Student: The target is CyaY from Alphaproteobacteria, a bacterial relative of frataxin. The site is an acidic patch of strands and adjoining loops.

The target sequence is: MDETSFERAAEKTLQQLMAALEEALDDEAEVDLEGGILTVELEAGGTYLLNMHRPNRQIWLSSPKSGAWHFDADPAAPGHWRSTRGGERLHDLLARELGHDLAPR

The starting nanobody is: QLQLVESGGGLVQAGGSLRLSCTASGSAYRMGWFRQGPGKEREFVASIRVDKGSTYYVDSVKGRFTISRDNAKNTLYLQMNSLKSEDTAVYYCAAKGGGPFAGYEHWGKGTRVTVSS

Predicted complex (target, then binder):
Amino acid sequence: MDETSFERAAEKTLQQLMAALEEALDDEAEVDLEGGILTVELEAGGTYLLNMHRPNRQIWLSSPKSGAWHFDADPAAPGHWRSTRGGERLHDLLARELGHDLAPR
Amino acid sequence: QLQLVESGGGLVQAGGSLRLSCTASGSAYRMGWFRQGPGKEREFVASIRVDKGSTYYVDSVKGRFTISRDNAKNTLYLQMNSLKSEDTAVYYCAAKGGGPFAGYEHWGKGTRVTVSS
């Protein structure tokens, strides 16, 4: 995947996650997407951060529960991302840790 | 500039109840209660969105504590029922004054709650 296609796909994913997280989390967290960084600040404590990492063509996640994750674009499923740590999908990881379905509609 | 004053703390036996109050000198986006027990870090307890009245609680107090607000008196309440020794702490009223992305920047001096067994 070239850098321009990566940036477009990653930005679309972060924008979709921003909208899904705002709707799902409501009073549980404050959600912000600015400067290519998606931030989820939990009221009970802890912060999720997602940003694009252009040199590696990855979405990077910092989870307060499970630490650092790196996701590659799934060539077989456009708009989907798989972890370098065994292929878990980005949306599935977030849904499991946050307790909400976050898949694109 | 936003000032928060707590009251209602005291000594209570386990299983008992207390209601804490916090009077605010101005408006806020969100108000909440935090607590700090002996030798522990300050932790979130509950919050309320001032304009909507929607609430959020930490799991350890769900079903026992109720956060509420009287808009006419600009006063935040925490009704604490079925108190446990683990609830012993200094309770702080806090507010987000600057909008959803502002932190809890305004803090009261706290009110002490002691739960005896």

How should I read the edits?

Tutor: Every edit is in the binder, numbered sequentially rather than by an antibody scheme. Each design is compared with the incumbent, the best so far. All structures and outcomes are computed predictions, untested by experiment.

Student: Binder Y29 and P100 graze target E30, and binder S54 hydrogen-bonds to target D27. Suppose Y29W, S54T and P100A were present. Would this be a poorer binder?

Tutor: Yes, it is predicted to be poorer, so the start stays. No reliable binding arrangement emerges, and the edits' effects cannot be separated.

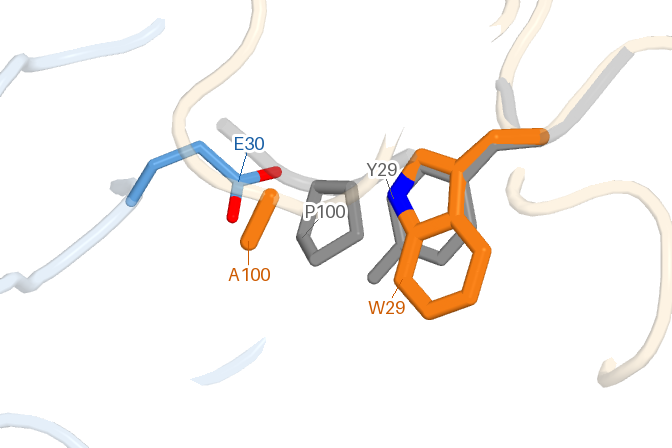
Y29W and P100A are overlaid on the incumbent's pose near target E30, with old side chains gray, new ones orange and target residues blue. Dashes in these pictures mark polar contacts in a single prediction; the description keeps to bonds found in a majority of the models.

Student: Binder F101 rests against target V31 and D32. Is F101V, together with Y29Q and S54V, likely to gain or lose affinity?

Tutor: Likely to lose it, with docking uncertain. Valine offers less surface than phenylalanine and lacks serine's hydroxyl, either of which might matter.

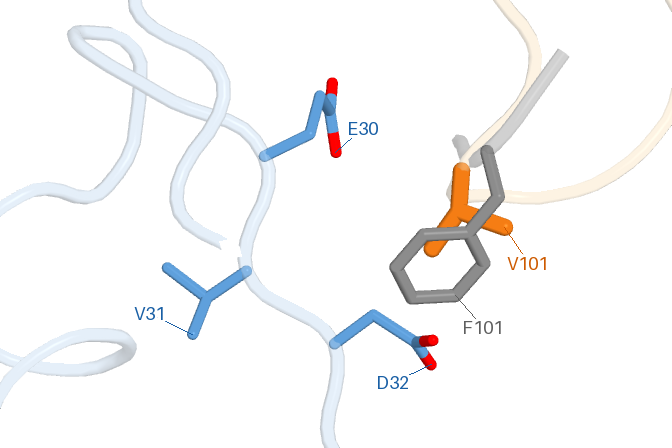
F101V is overlaid near target E30, V31 and D32.

Student: Could Y29R alone, replacing the tyrosine beside target E30, weaken the interaction?

Tutor: Yes, it is expected to. Its contacts are unresolved, but a positive charge near an acid is apparently not enough.

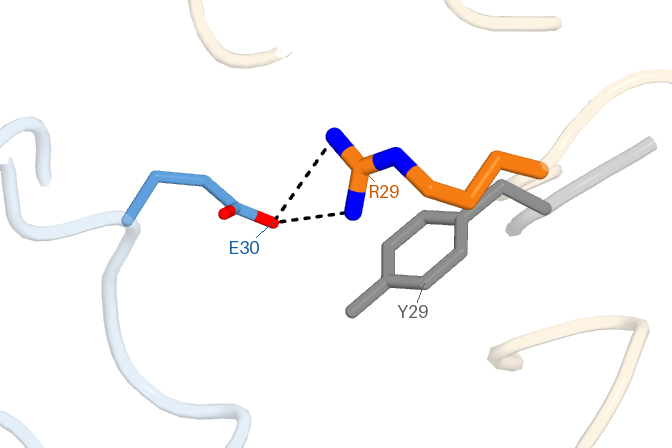
Y29R is shown with target E30.

Student: Binder S47 brushes target E43, Y56 lies against target D27, E28 and E43, and K96 forms salt bridges with target E30 and E43. With S47V, Y56H and K96Y, would you call the binder stronger or weaker?

Tutor: Weaker, by prediction, and without a dependable pose. Removing the lysine's charge or shrinking the ring at 56 could be responsible.

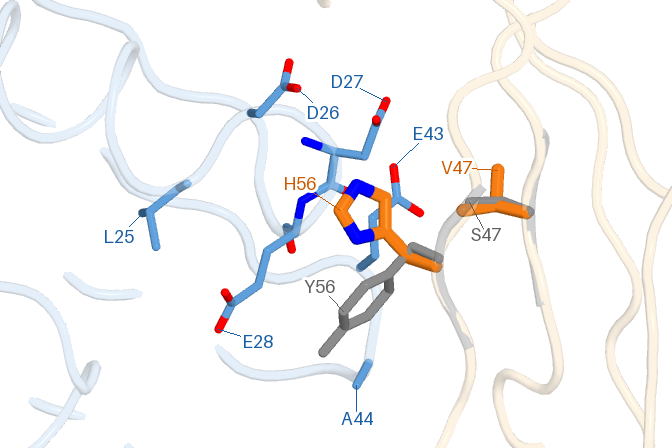
Y56H and S47V are overlaid near target D27, E28 and E43.

Student: Suppose only Y56Q were present, replacing that same ring. Would the binder be poorer?

Tutor: Yes, poorer in the model, which cannot place it securely. A flat ring probably covers those target loops better than flexible glutamine.

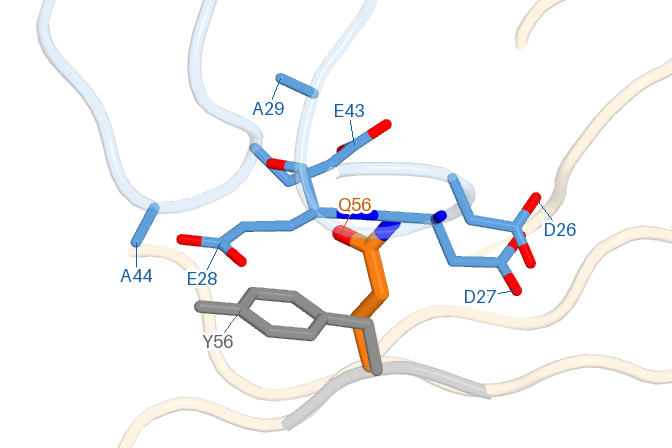
Y56Q is overlaid near target D27, E28 and E43.

Student: Binder Y29 skims target E30, K96 pairs with target E30 and E43, and G98 has no steady partner. Is a design with Y29W, K96R and G98R likely to gain or lose affinity?

Tutor: It is predicted to gain a great deal, and becomes the incumbent. W29 hydrogen-bonds to target E30, while R96 lies against that glutamate and forms a salt bridge with target E41. R98 only grazes target E30. Nearby, the binder's G99 backbone gains a hydrogen bond to target E30, and P100 takes over from F101 against target V31 and D32. The indole NH and added positive charge plausibly suit these acids, but no single edit can take the credit.

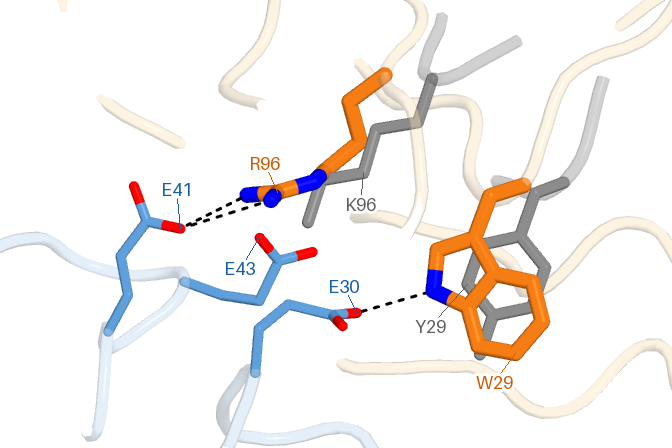
K96R and Y29W are shown with target E30, E41 and E43.

Student: Binder P100 now nestles against target E30, V31, D32, T39 and E41, next to R98 and G99. Could R98E, G99R and P100E weaken the interaction?

Tutor: Yes, severely, the model suggests, leaving no trustworthy pose. The new glutamates may be repelled by the site, and replacing glycine and proline may reshape the loop.

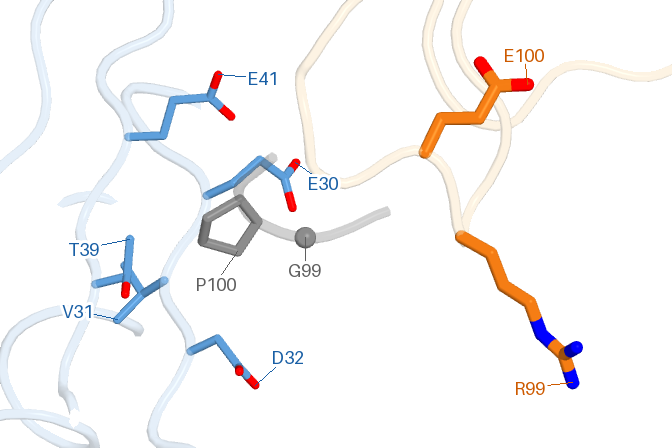
P100E and G99R are overlaid near target E30, V31, D32, T39 and E41.

Student: Binder R30 forms salt bridges with target D27 and E30, Y104 hydrogen-bonds to target E43, and G103 has no lasting contact. Would R30G, G103S and Y104V make a stronger or weaker binder?

Tutor: Much weaker, as modelled, with its placement unclear. Removing the groups that supply those salt bridges and that hydrogen bond is a plausible cause.

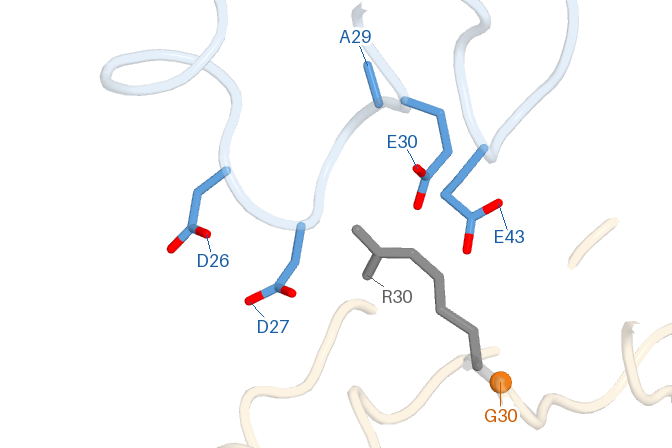
R30G is overlaid near target D27, E30 and E43.

Student: Binder S54 hydrogen-bonds to target D27, T55 brushes it, and the G99 backbone bonds to target E30. Suppose S54N, T55H and G99K were present. Would the binder be poorer?

Tutor: Yes, far poorer by prediction. No docking is convincing, so I can only infer that larger side chains may fit badly at some of these positions.

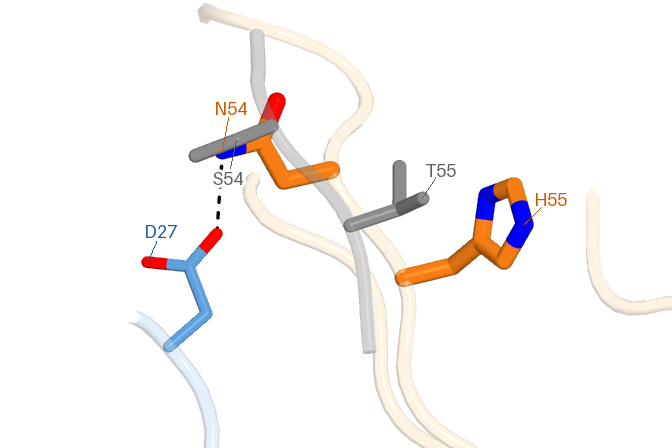
S54N and T55H are shown with target D27.

Student: Binder R49 has only a glancing contact with target D27. Is R49H likely to gain or lose affinity?

Tutor: A large loss is predicted. H49 keeps the glancing contact, so contacts do not explain it. Histidine is mostly neutral, and perhaps arginine supplies longer-range attraction or supports the binder's shape.

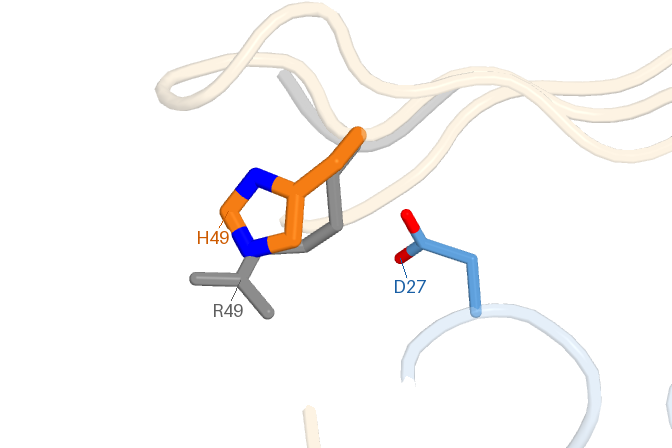
R49H is shown with target D27.

Student: Could P100A alone weaken the interaction, given the proline's spread across the target's strands?

Tutor: Unlikely; predicted binding stays similar, and the incumbent keeps P100. Alanine retains only the contact with target T39, so the proline's wider footprint seems to add little.

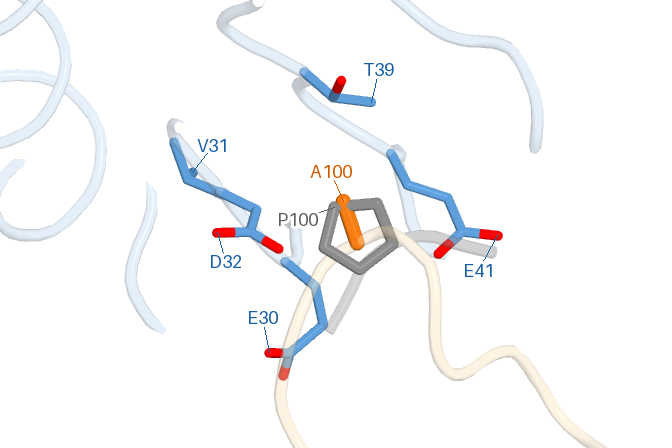
P100A is shown with target E30, V31, D32, T39 and E41.

Student: Binder W29 bonds to target E30, R96 meets target E30 and E41, and F101 now leans on target T39. With W29Y, R96K and F101L, is the binder stronger or weaker?

Tutor: Much weaker, in the prediction. Y29 still hydrogen-bonds to target E30, K96 pairs with target E41, and L101 touches target T39 while its backbone bonds to E41. However, binder G99 loses its hydrogen bond, R30 its packing against target D27, and P100 its contact with target V31. Tryptophan and arginine may help position their neighbours.

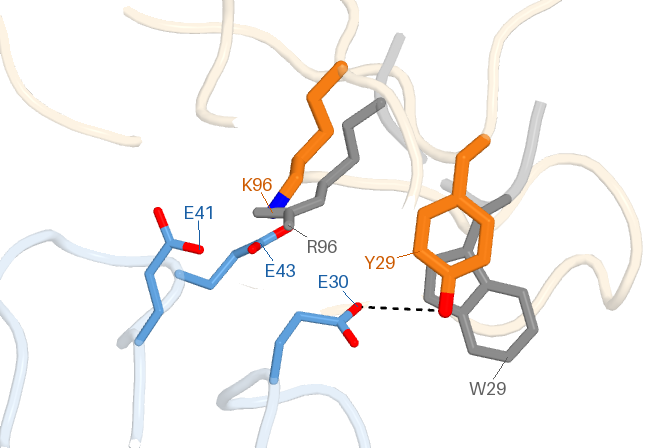
R96K and W29Y are shown with target E30, E41 and E43.

Student: Binder D51 has no stable contact, R98 skims target E30, and F101 meets target T39. Suppose D51S, R98E and F101L were present. Would the binder be poorer?

Tutor: Yes, it is expected to be far poorer, and its pose is uncertain. Reversing the charge at 98 beside a target glutamate is a reasonable suspect, though it is not isolated here.

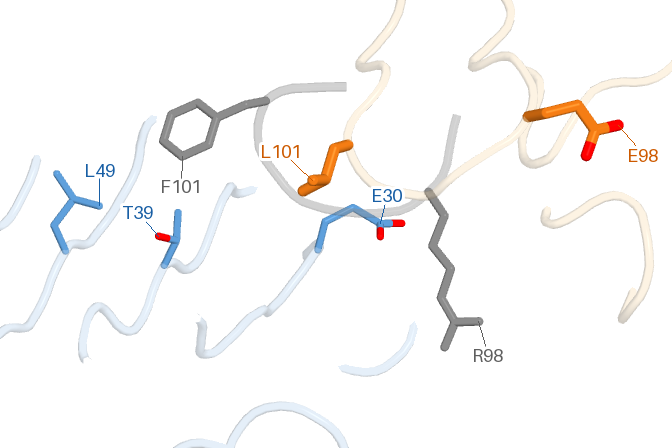
F101L and R98E are overlaid near target E30, T39 and L49.

Student: Is F101L by itself, replacing the ring against target T39, likely to gain or lose affinity?

Tutor: Likely to gain, according to the model, so L101 joins the incumbent. It makes no steady target contact, which leaves the gain unexplained. Leucine may let the loop settle more comfortably.

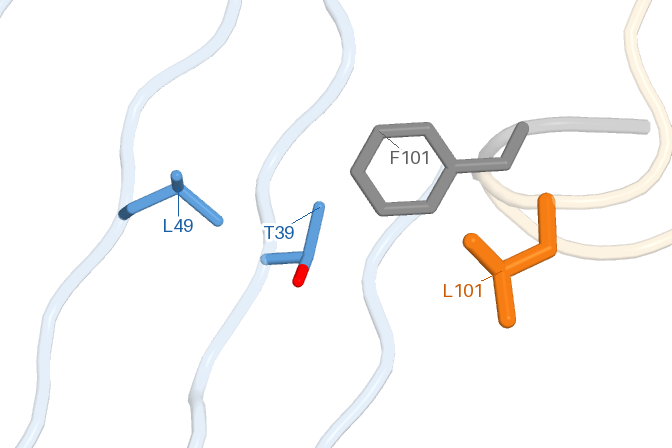
F101L is shown with target T39 and L49.

Student: Binder W29 hydrogen-bonds to target E30, while G103 and E105 lack regular partners. Could W29Y, G103R and E105D weaken the interaction?

Tutor: Yes, the predicted weakening is large. Y29 bonds to and rests against target E30, and R103 just reaches target E41, but binder R30 loses its packing against target D27. Both designs that restore tyrosine show that loss, which hints at a role for tryptophan without proving it.

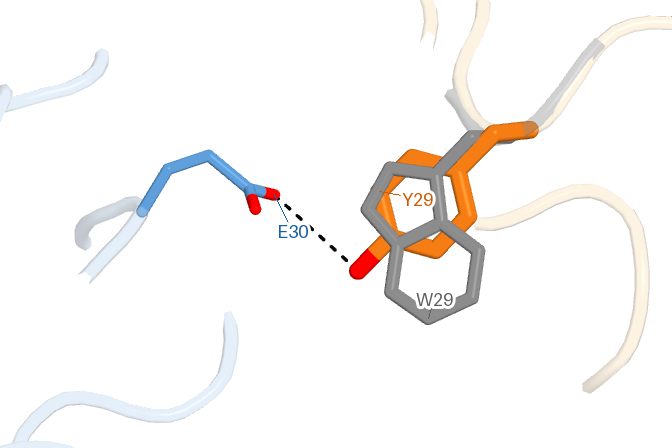
W29Y is shown with target E30.

Student: Binder S47 now hydrogen-bonds to target E43, S54 does so to target D27, and R98 grazes target E30. Would S47G, S54Y and R98L give a stronger or weaker binder?

Tutor: Much weaker, as computed, with no settled docking. The design gives up small hydrogen-bond donors and a positive charge, all plausibly useful against carboxylates.

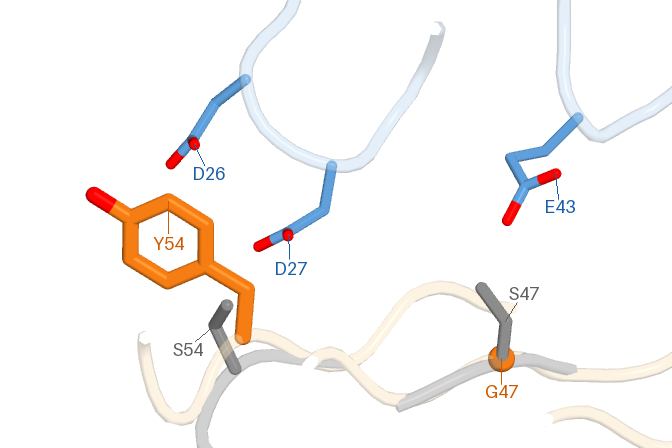
S54Y and S47G are overlaid near target D26, D27 and E43.

Student: Suppose R98T alone were present, replacing the arginine that lightly touches target E30. Would the binder be poorer?

Tutor: Yes, far poorer in the model. T98 has no steady contact. Binder W29 and G99 lose their hydrogen bonds to target E30, with W29 resting against it instead. Binder R96 loses its packing there and gains a salt bridge to target E43, against which S47 also settles. R98 probably helps hold the arrangement around target E30 through charge or loop shape.

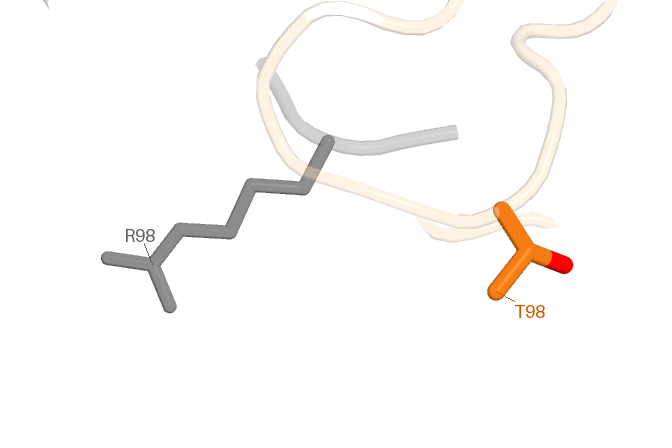
R98T is shown with the old binder laid onto the new pose and no target residue close enough to draw.

Student: Binder S47 bonds to target E43, K52 forms a salt bridge with target D26, and Y56 covers target D27, E28 and E43. Is a design with S47I, K52R and Y56R likely to gain or lose affinity?

Tutor: A heavy loss is expected, and the contacts cannot be assigned reliably. Extra positive charge apparently does not make up for the serine hydroxyl and tyrosine ring.

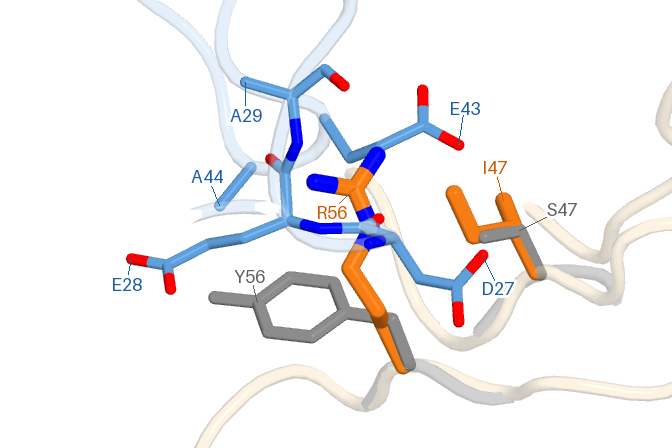
Y56R and S47I are overlaid near target D27, E28 and E43.

Student: With binder S47 bonded to target E43, and R98 and G99 at target E30, could S47N, R98N and G99K weaken the interaction?

Tutor: Yes, greatly, by prediction. N47 bonds instead to the backbone of target D27, N98 has no steady partner, and K99 merely brushes target E30. Binder R96 gains salt bridges to target E30 and E43, and the L101 backbone bonds to E30. Yet that glutamate loses its hydrogen bond with binder W29, its salt bridge with R30 and its packing with P100. The new contacts seem a poor trade.

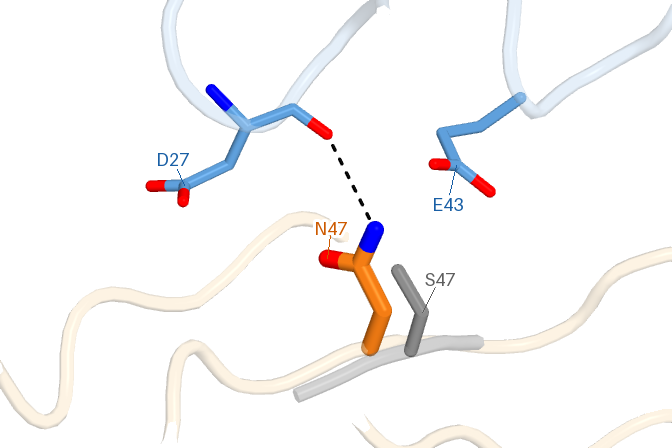
S47N is shown with target D27 and E43.

Student: Which design is best overall?

Tutor: The one carrying Y29W, K96R, G98R and F101L. It is predicted to bind far better than the start, with moderate confidence in its interface.

Its sequence is: QLQLVESGGGLVQAGGSLRLSCTASGSAWRMGWFRQGPGKEREFVASIRVDKGSTYYVDSVKGRFTISRDNAKNTLYLQMNSLKSEDTAVYYCAARGRGPLAGYEHWGKGTRVTVSS

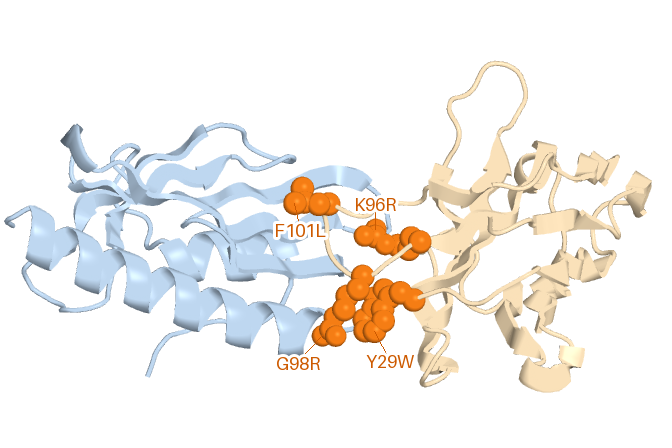
The whole final complex shows the target in pale blue, the binder in pale orange and side chains that differ from the start as orange spheres.

Student: What does this target want from a binder?

Tutor: The predictions favor well-placed positive charges and hydrogen-bond donors. Target E30 is the hub, met by binder W29, R30, R96 and the G99 backbone. Binder R30 also pairs with target D27, R96 with target E41, and K52 with target D26. The binder's small hydroxyl side chains, S47 and S54, bond to target E43 and D27 respectively, while its aromatic F44, Y56 and Y104 gather around target E43.

Single edits give the clearest evidence, favoring arginine at binder positions 49 and 98 despite their slight contacts, tyrosine over glutamine at 56, and leucine over phenylalanine at 101. Position 100 accepts proline or alanine. The other preferences rest on grouped edits or modelled contacts alone.

The predictions argue against acids in the binder's 98 to 100 stretch, long side chains in place of G99, and replacing the contacting serines, though these edits all come in groups. Nor do they favor adding positive charge just anywhere: arginine at 29 fares worse than tyrosine, so each charge has to suit its position.